# Reading a minibinder interface on molybdopterin synthase

Target, the molybdopterin synthase catalytic subunit from Pseudomonadota: MGITKVIVRHEDFDVSREMEELRKGSGSAGAMVAFTGVVRNRNQGDDIFALTLEHYPGMTESAITAIADKARARWELDDIVVIHRVGRLEVGDQIVLCLVTSAHRGEAFEACEYIMDWLKTEAPFWKKEETPSGSRWVDARESDEKAKARWQ

Starting binder, 75 residues: SERAVANMKKQLAMLYKYPAKKHGRKLVRRIVRRVAKKFGVDVSFNKKGELVVDHPDVDILDDVRKELFKEFDKL

The predicted pose of the binder on its target:
Amino acid sequence: MGITKVIVRHEDFDVSREMEELRKGSGSAGAMVAFTGVVRNRNQGDDIFALTLEHYPGMTESAITAIADKARARWELDDIVVIHRVGRLEVGDQIVLCLVTSAHRGEAFEACEYIMDWLKTEAPFWKKEETPSGSRWVDARESDEKAKARWQ
Amino acid sequence: SERAVANMKKQLAMLYKYPAKKHGRKLVRRIVRRVAKKFGVDVSFNKKGELVVDHPDVDILDDVRKELFKEFDKL
């Protein structure tokens, strides 16, 4: 069983460097899947200038680690890396990296998607976005719950 | 909105569980009740031991959340 690395921080991350570190540490050939989320200039039809995320340190990392553990119970995985940013992020800034490796590419793809679906509903982030009309809370529960539910 | 309020209530329940597990339920529940009272927010704990929060204003609930962050940091 490989590593599980969970980091929640303000600082940006380098996807290529994170991928390189996994290749150097593993030595086993296989699939590597990377997903990155970025701040978009629109959400639910409105222009967005920035996204601000808050979290309670320790709690967030524990919740994300639990999601990674669920993925490992469901698929044969090697390494899992989740790096999530917090603080004020502007349009185009990276928000989250989810890296998954496995001997089997199908499992790596499914596990990466599973982890991201559960993050959206089960990882405790308090999110506000800045729009031309002011700050507002991010409200996307129904579609997020549907995405998670398919993993029954 | 109603969805924002519902999400904040869920997140507050999650926020309660972490320090309750780490520091003990009695201490953390006392802190939660004290903070909620300060902001006029009704709280209770259901049969499963989960925090239930009742208030229609998401910004008031967020004020509770911010104060809980401060109080839990002292533990």

Helices 1 and 3 of the binder lay across a target surface formed by the loop around Tyr56, the strand residues Trp126 and Trp137, and the loop carrying Asp139. All structures and binding outcomes here were computed, and none came from experiment. Each step made substitutions in the working design, the best binder so far.

## The Tyr56 and Trp126 surface

Step 1 was p.Asn7His + p.Leu15Gln + p.Asp62Tyr. Asn7 had no steady contact, Leu15 lay against target Tyr56, Met59 and Trp126, and Asp62 against target Trp137. One would expect this variant to bind much more weakly than the starting design. It could not be placed reliably on the target, perhaps because polar glutamine suited the leucine's greasy surroundings poorly.

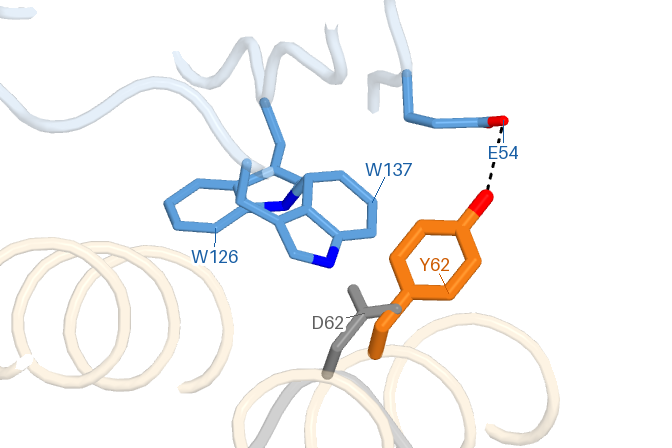
The p.Asp62Tyr substitution with target Glu54, Trp126 and Trp137; in close-ups the old side chain is gray, the new one orange and the target blue. These views use one predicted model apiece and draw its polar contacts as dashes; the discussion ignores those that don't recur across predictions.

Step 2 was p.Asn7Lys + p.Phe69Leu + p.Asp73Phe. Asn7 was free, Phe69 rested on target His55, Tyr56 and Trp126, and Asp73 hydrogen-bonded to that tyrosine. For predicted binding, the combination was strongly detrimental. Lys7 only grazed the target, Leu69 reached just Tyr56, and Phe73 held nothing steadily. Losing both an aromatic ring and a hydrogen bond probably loosened helix 3.

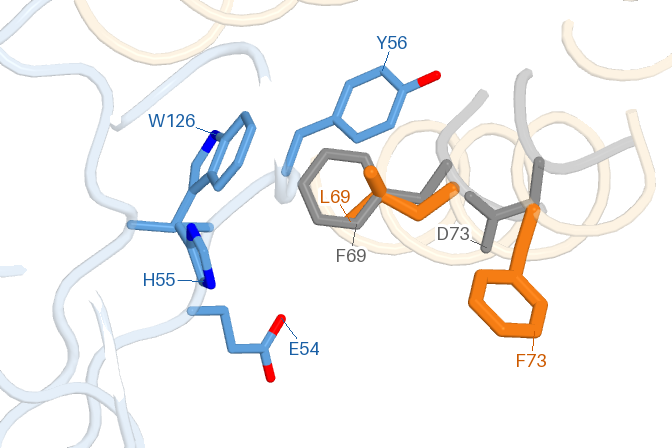
The p.Phe69Leu + p.Asp73Phe substitutions with target Glu54, His55, Tyr56 and Trp126.

Step 3 was p.Lys10Arg + p.Phe69Arg. Lys10 had bonded to the backbone of target Thr121 and formed salt bridges with Glu122 and Glu145, while Phe69 sat among the target's rings. The pair appeared to impair modelled binding severely. No dependable pose emerged. Position 10 kept its charge, so the new charge in the aromatic patch was the likelier cause.

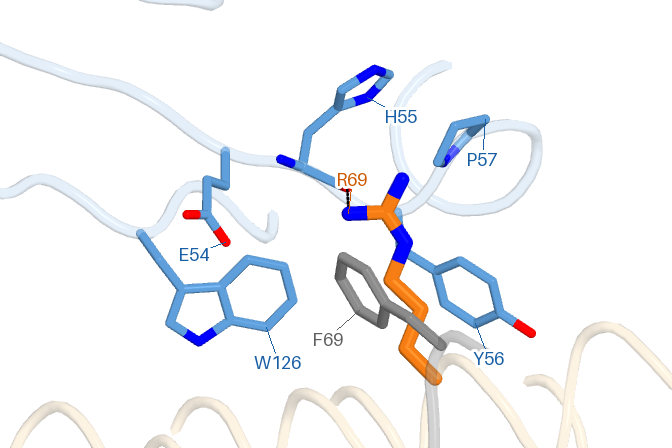
The p.Phe69Arg substitution with target Glu54, His55, Tyr56, Pro57 and Trp126.

Step 4 was p.Met8Gln + p.Phe72Pro. Met8 had touched target Trp126 and Trp137, and Phe72 met target Tyr56 through packing and a backbone hydrogen bond. The variant would be expected to bind far less tightly. Its placement was uncertain. Glutamine may have covered the tryptophans poorly, and proline, lacking an amide hydrogen, may have distorted helix 3.

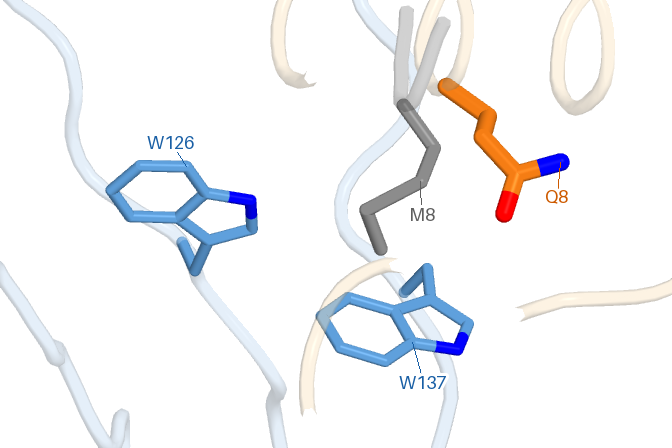
The p.Met8Gln substitution, laid onto the earlier design's pose, with target Trp126 and Trp137.

Step 5 was p.Tyr18Arg + p.Asp73Tyr. Tyr18 had covered target Tyr56, Gly58 and Met59, and Asp73 supplied its hydrogen bond to Tyr56. These changes were highly detrimental to computed binding. The model found no convincing arrangement, plausibly because both helices lost a partner for the same target tyrosine.

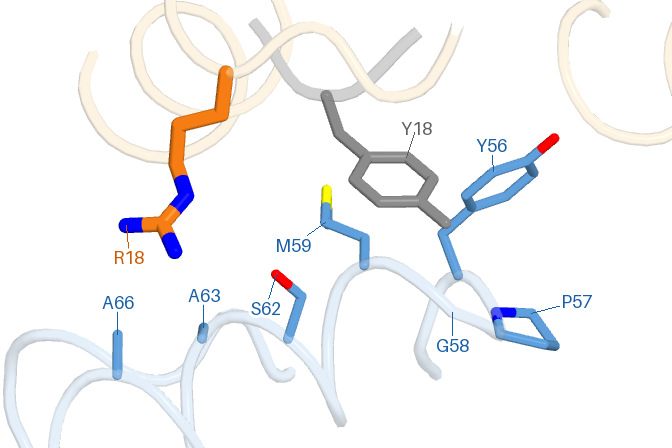
The p.Tyr18Arg substitution, laid onto the earlier design's pose, with target Tyr56, Gly58, Met59 and neighbours.

## Around Asp139 and the tryptophans

Step 6 was p.Arg3Glu + p.Lys66Ser. Arg3 had leaned on target Asp139, and Lys66 brushed target Glu54. The substitutions appeared to weaken predicted binding greatly. Glu3 still touched Asp139, now placing like charges together, and Ser66 made no lasting contact. Removing positive charge beside acidic target residues probably cost attraction, with repulsion added at position 3.

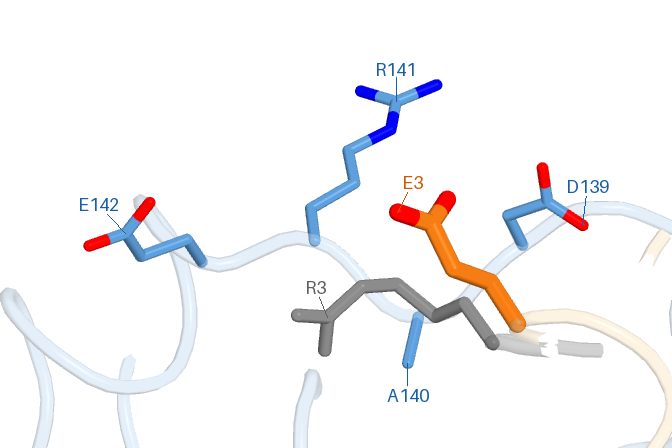
The p.Arg3Glu substitution with target Asp139, Ala140, Arg141 and Glu142.

Step 7 was p.Ala6Gly + p.Asp62Ala. Ala6 had no regular partner, and Asp62 adjoined target Trp137. One would expect much weaker binding from this variant. Gly6 stayed free and Ala62 still touched Trp137, but binder Met14 left target Glu122, and Phe72 lost its backbone bond to target Tyr56. These shifts hardly explained so large a drop; glycine may have destabilized helix 1.

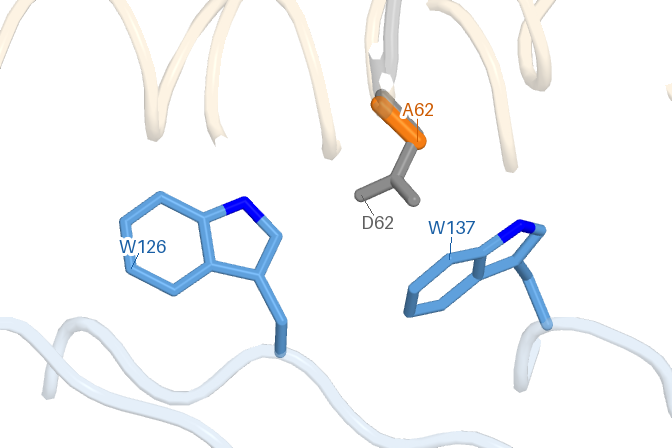
The p.Asp62Ala substitution with target Trp126 and Trp137.

Step 8 was p.Ala4Gln + p.Leu15Ile + p.Phe69Tyr. Ala4 had skimmed target Trp137 and Asp139, while Leu15 and Phe69 shared target Tyr56 and Trp126. For modelled binding, the set was very detrimental. No trustworthy pose remained. A longer side chain, a shifted branch or an added hydroxyl could each have upset a close fit.

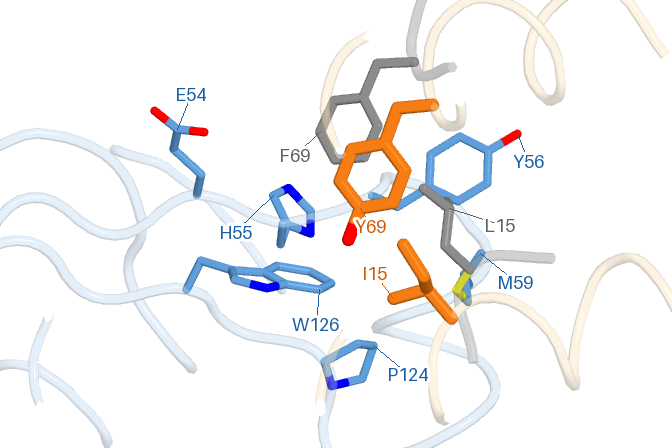
The p.Leu15Ile + p.Phe69Tyr substitutions with target Glu54, His55, Tyr56, Met59, Pro124 and Trp126.

## Along the Phe125 to Trp137 stretch

Step 9 was p.Asn7Arg + p.Gln11Asn. Asn7 had no fixed partner, whereas Gln11 hydrogen-bonded to the target's Phe125 backbone and to Trp126, on which it also rested. The pair appeared to improve predicted binding and entered the working design. Arg7 made only glancing contacts. Asn11 kept the backbone bond and nestled against target Pro124 and Trp126, without the hydrogen bond to the latter. The shorter amide may have fitted more snugly, although its effect was not isolated.

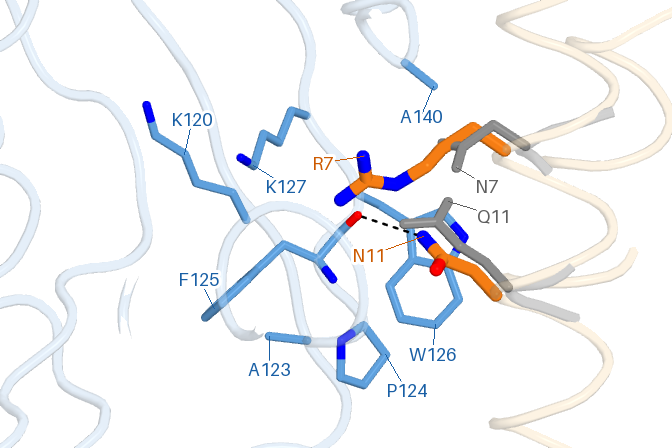
The p.Asn7Arg + p.Gln11Asn substitutions with target Lys120, Pro124, Phe125, Trp126, Ala140 and neighbours.

Step 10 was p.Arg3Lys + p.Met8His. Arg3 had contacted target Asp139, and Met8 both target tryptophans. One would expect this variant to bind about as tightly as the working design, which was retained. Both replacements preserved those contacts, and Lys3 added a backbone-to-backbone hydrogen bond with target Ala140. A conserved charge and a ring able to lie against tryptophan were apparently adequate.

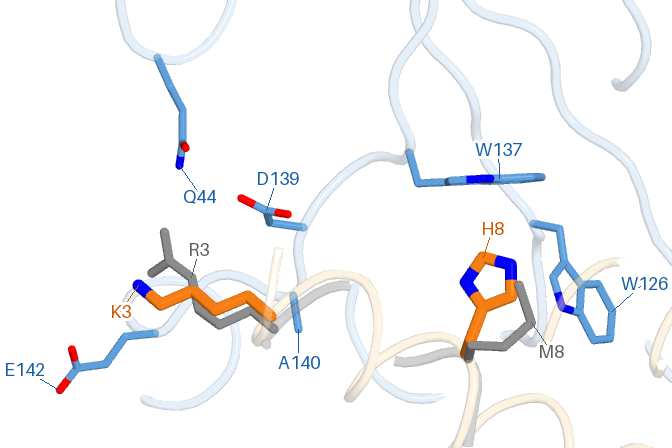
The p.Arg3Lys + p.Met8His substitutions with target Trp126, Trp137, Asp139, Ala140 and Glu142.

Step 11 was p.Met8Gln + p.Val58Pro + p.Phe69Asp. Met8 and Val58 had both met target Trp137, and Phe69 filled the aromatic patch. The trio was sharply detrimental to predicted binding. The binder had no reliable position. A carboxylate replacing Phe69 was a strong suspect, although Gln8 had also accompanied an earlier loss.

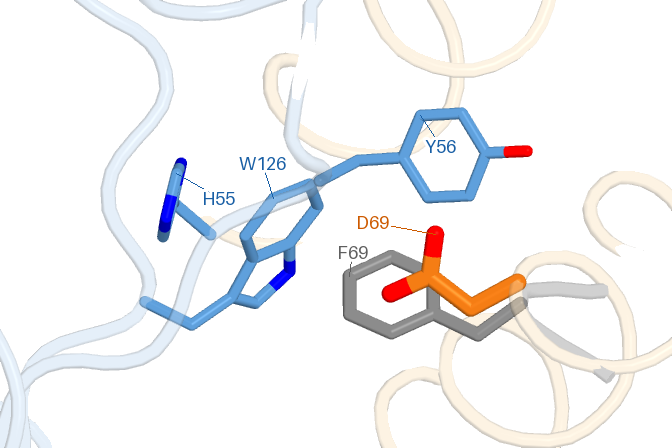
The p.Phe69Asp substitution, laid onto the earlier design's pose, with target His55, Tyr56 and Trp126.

## The helix ends and nearby contacts

Step 12 was p.Ser1Val + p.Pro19Met + p.Val58Pro. Ser1 had hydrogen-bonded to target Asp139, Pro19 had no steady contact, and Val58 touched target Trp137. The changes appeared to strengthen computed binding, and all were carried forward. Val1 bonded to Asp139 through its backbone, Met19 reached target Tyr56, and Pro58 stayed on Trp137. Binder Ala4 settled onto Trp137 and Asp139, while Lys10 and Arg65 lost salt bridges to target Glu145 and Glu54. The binder may have reseated favorably, helped by proline stiffening the beginning of helix 3.

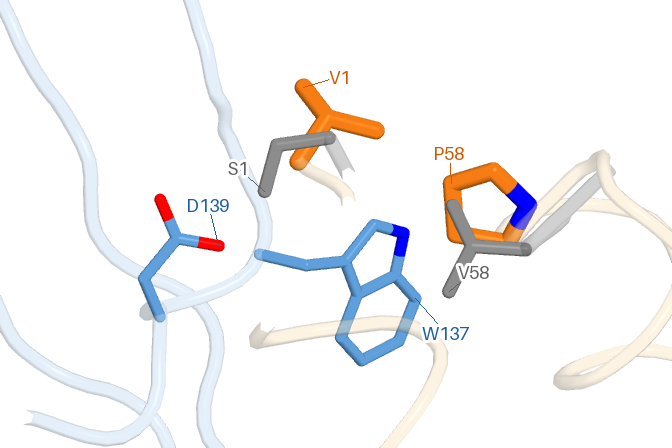
The p.Ser1Val + p.Val58Pro substitutions with target Trp137 and Asp139.

Step 13 was p.Val1Ser + p.Arg7Ser. Val1 had made its backbone bond to target Asp139, and Arg7 now lay on target Ala140, near the like-charged Lys127. The variant would be expected to bind about equally well, and it was not adopted. Ser1 bonded to Asp139, while Ser7 had no steady partner. Arginine thus seemed dispensable, pointing toward Asn11 as the useful change in step 9.

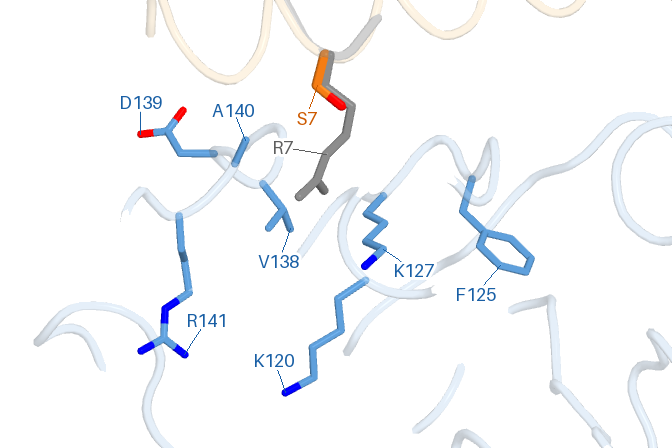
The p.Arg7Ser substitution with target Lys120, Phe125, Lys127, Ala140 and neighbours.

Step 14 was p.Val1Ser + p.Met19Ala, replacing residues that touched target Asp139 and Tyr56, respectively. For predicted binding, the pair was essentially neutral, and the working design stood. Ser1 again bonded to Asp139, Ala19 fell short of the target, and binder Leu12 left target Trp126. The gain in step 12 therefore seemed to need neither valine nor methionine, leaving the arrival of Pro58 or the removal of Pro19 as candidates.

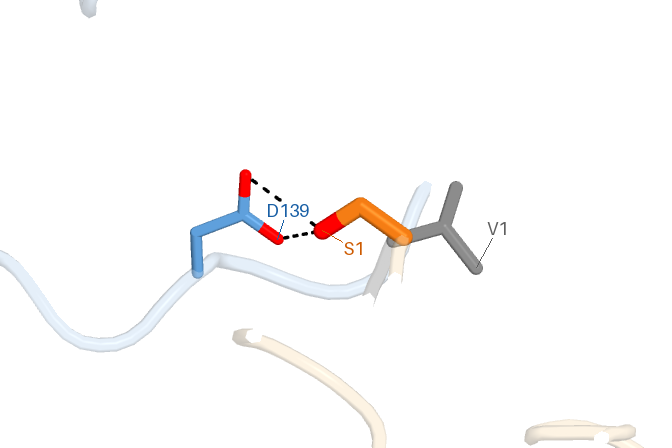
The p.Val1Ser substitution with target Asp139.

Step 15 was p.Glu2Arg + p.Phe72Pro + p.Asp73Glu. Glu2 had grazed target Asp139, Phe72 lay on target Tyr56, and Asp73 hydrogen-bonded to it. The set appeared to impair modelled binding. Arg2 remained peripheral and Pro72 still touched Tyr56, but Glu73 made no stable bond, and binder Met19 also left the tyrosine. Proline or the longer acid may have unsettled this end of the interface.

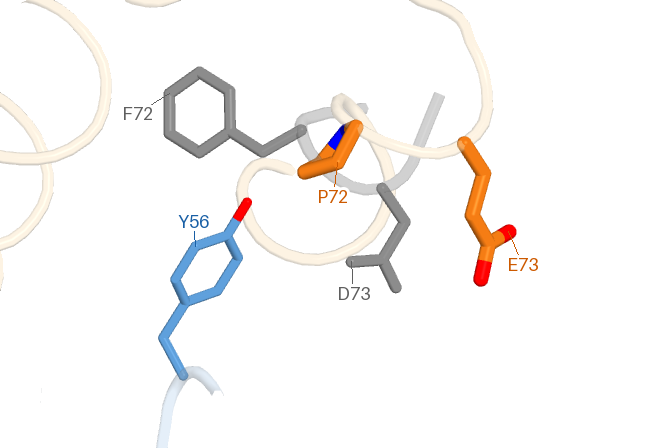
The p.Phe72Pro + p.Asp73Glu substitutions with target Tyr56.

Step 16 was p.Arg7Gln + p.Asn11Ile. Arg7 had rested on target Ala140, and Asn11 combined packing on target Pro124 and Trp126 with a bond to the Phe125 backbone. One would expect weaker binding than with the working design. Gln7 made only faint contacts, and Ile11 touched Pro124, Phe125 and Trp126 without the hydrogen bond. Since position 7 had tolerated serine, the missing bond was the likelier cause.

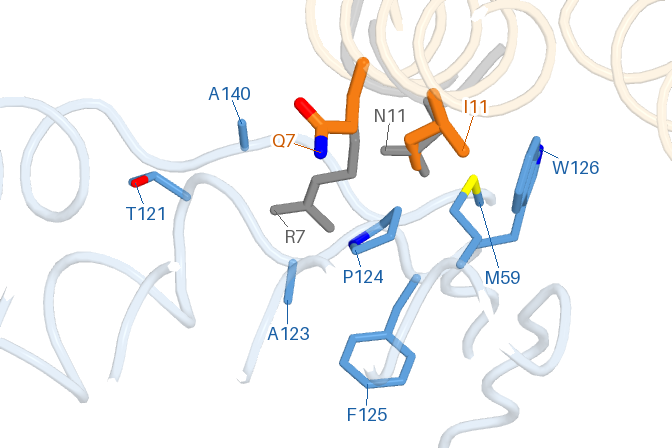
The p.Arg7Gln + p.Asn11Ile substitutions with target Met59, Pro124, Phe125, Trp126, Ala140 and neighbours.

## What this target wants

The best design came from step 12 and carried p.Ser1Val + p.Asn7Arg + p.Gln11Asn + p.Pro19Met + p.Val58Pro. Its interface was modelled with confidence, and it was predicted to bind far better than the start.

Final binder: VERAVARMKKNLAMLYKYMAKKHGRKLVRRIVRRVAKKFGVDVSFNKKGELVVDHPDPDILDDVRKELFKEFDKL

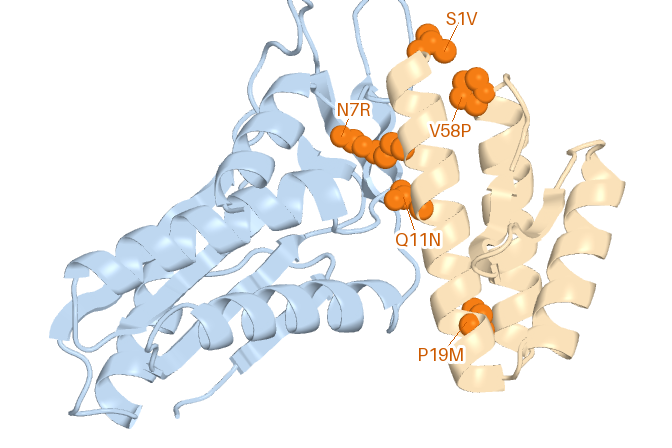
The whole final complex, with the target pale blue, the binder pale orange and side chains differing from the start as orange spheres.

Because substitutions came in groups, preferences at single positions remained inferences. The predictions favored covering the target's Tyr56 and Trp126 surface with binder Leu15, Tyr18, Phe69 and Phe72, with Asp73 hydrogen-bonding to the tyrosine. They favored a short amide at position 11 for the target's Phe125 backbone, a positive residue at position 3 beside target Asp139, and methionine or histidine at position 8 against the tryptophans. The best design paired Pro58 and Asp62 with target Trp137, and Lys10 with target Glu122. Positions 1, 7 and 19 tolerated small side chains.

The predictions argued against replacing Phe69 or Leu15, even conservatively, and against giving up Tyr18, Asp62 or Asp73. They also disfavored an acid at position 3, glycine at 6, glutamine at 8, proline at 72, and a side chain unable to hydrogen-bond at 11.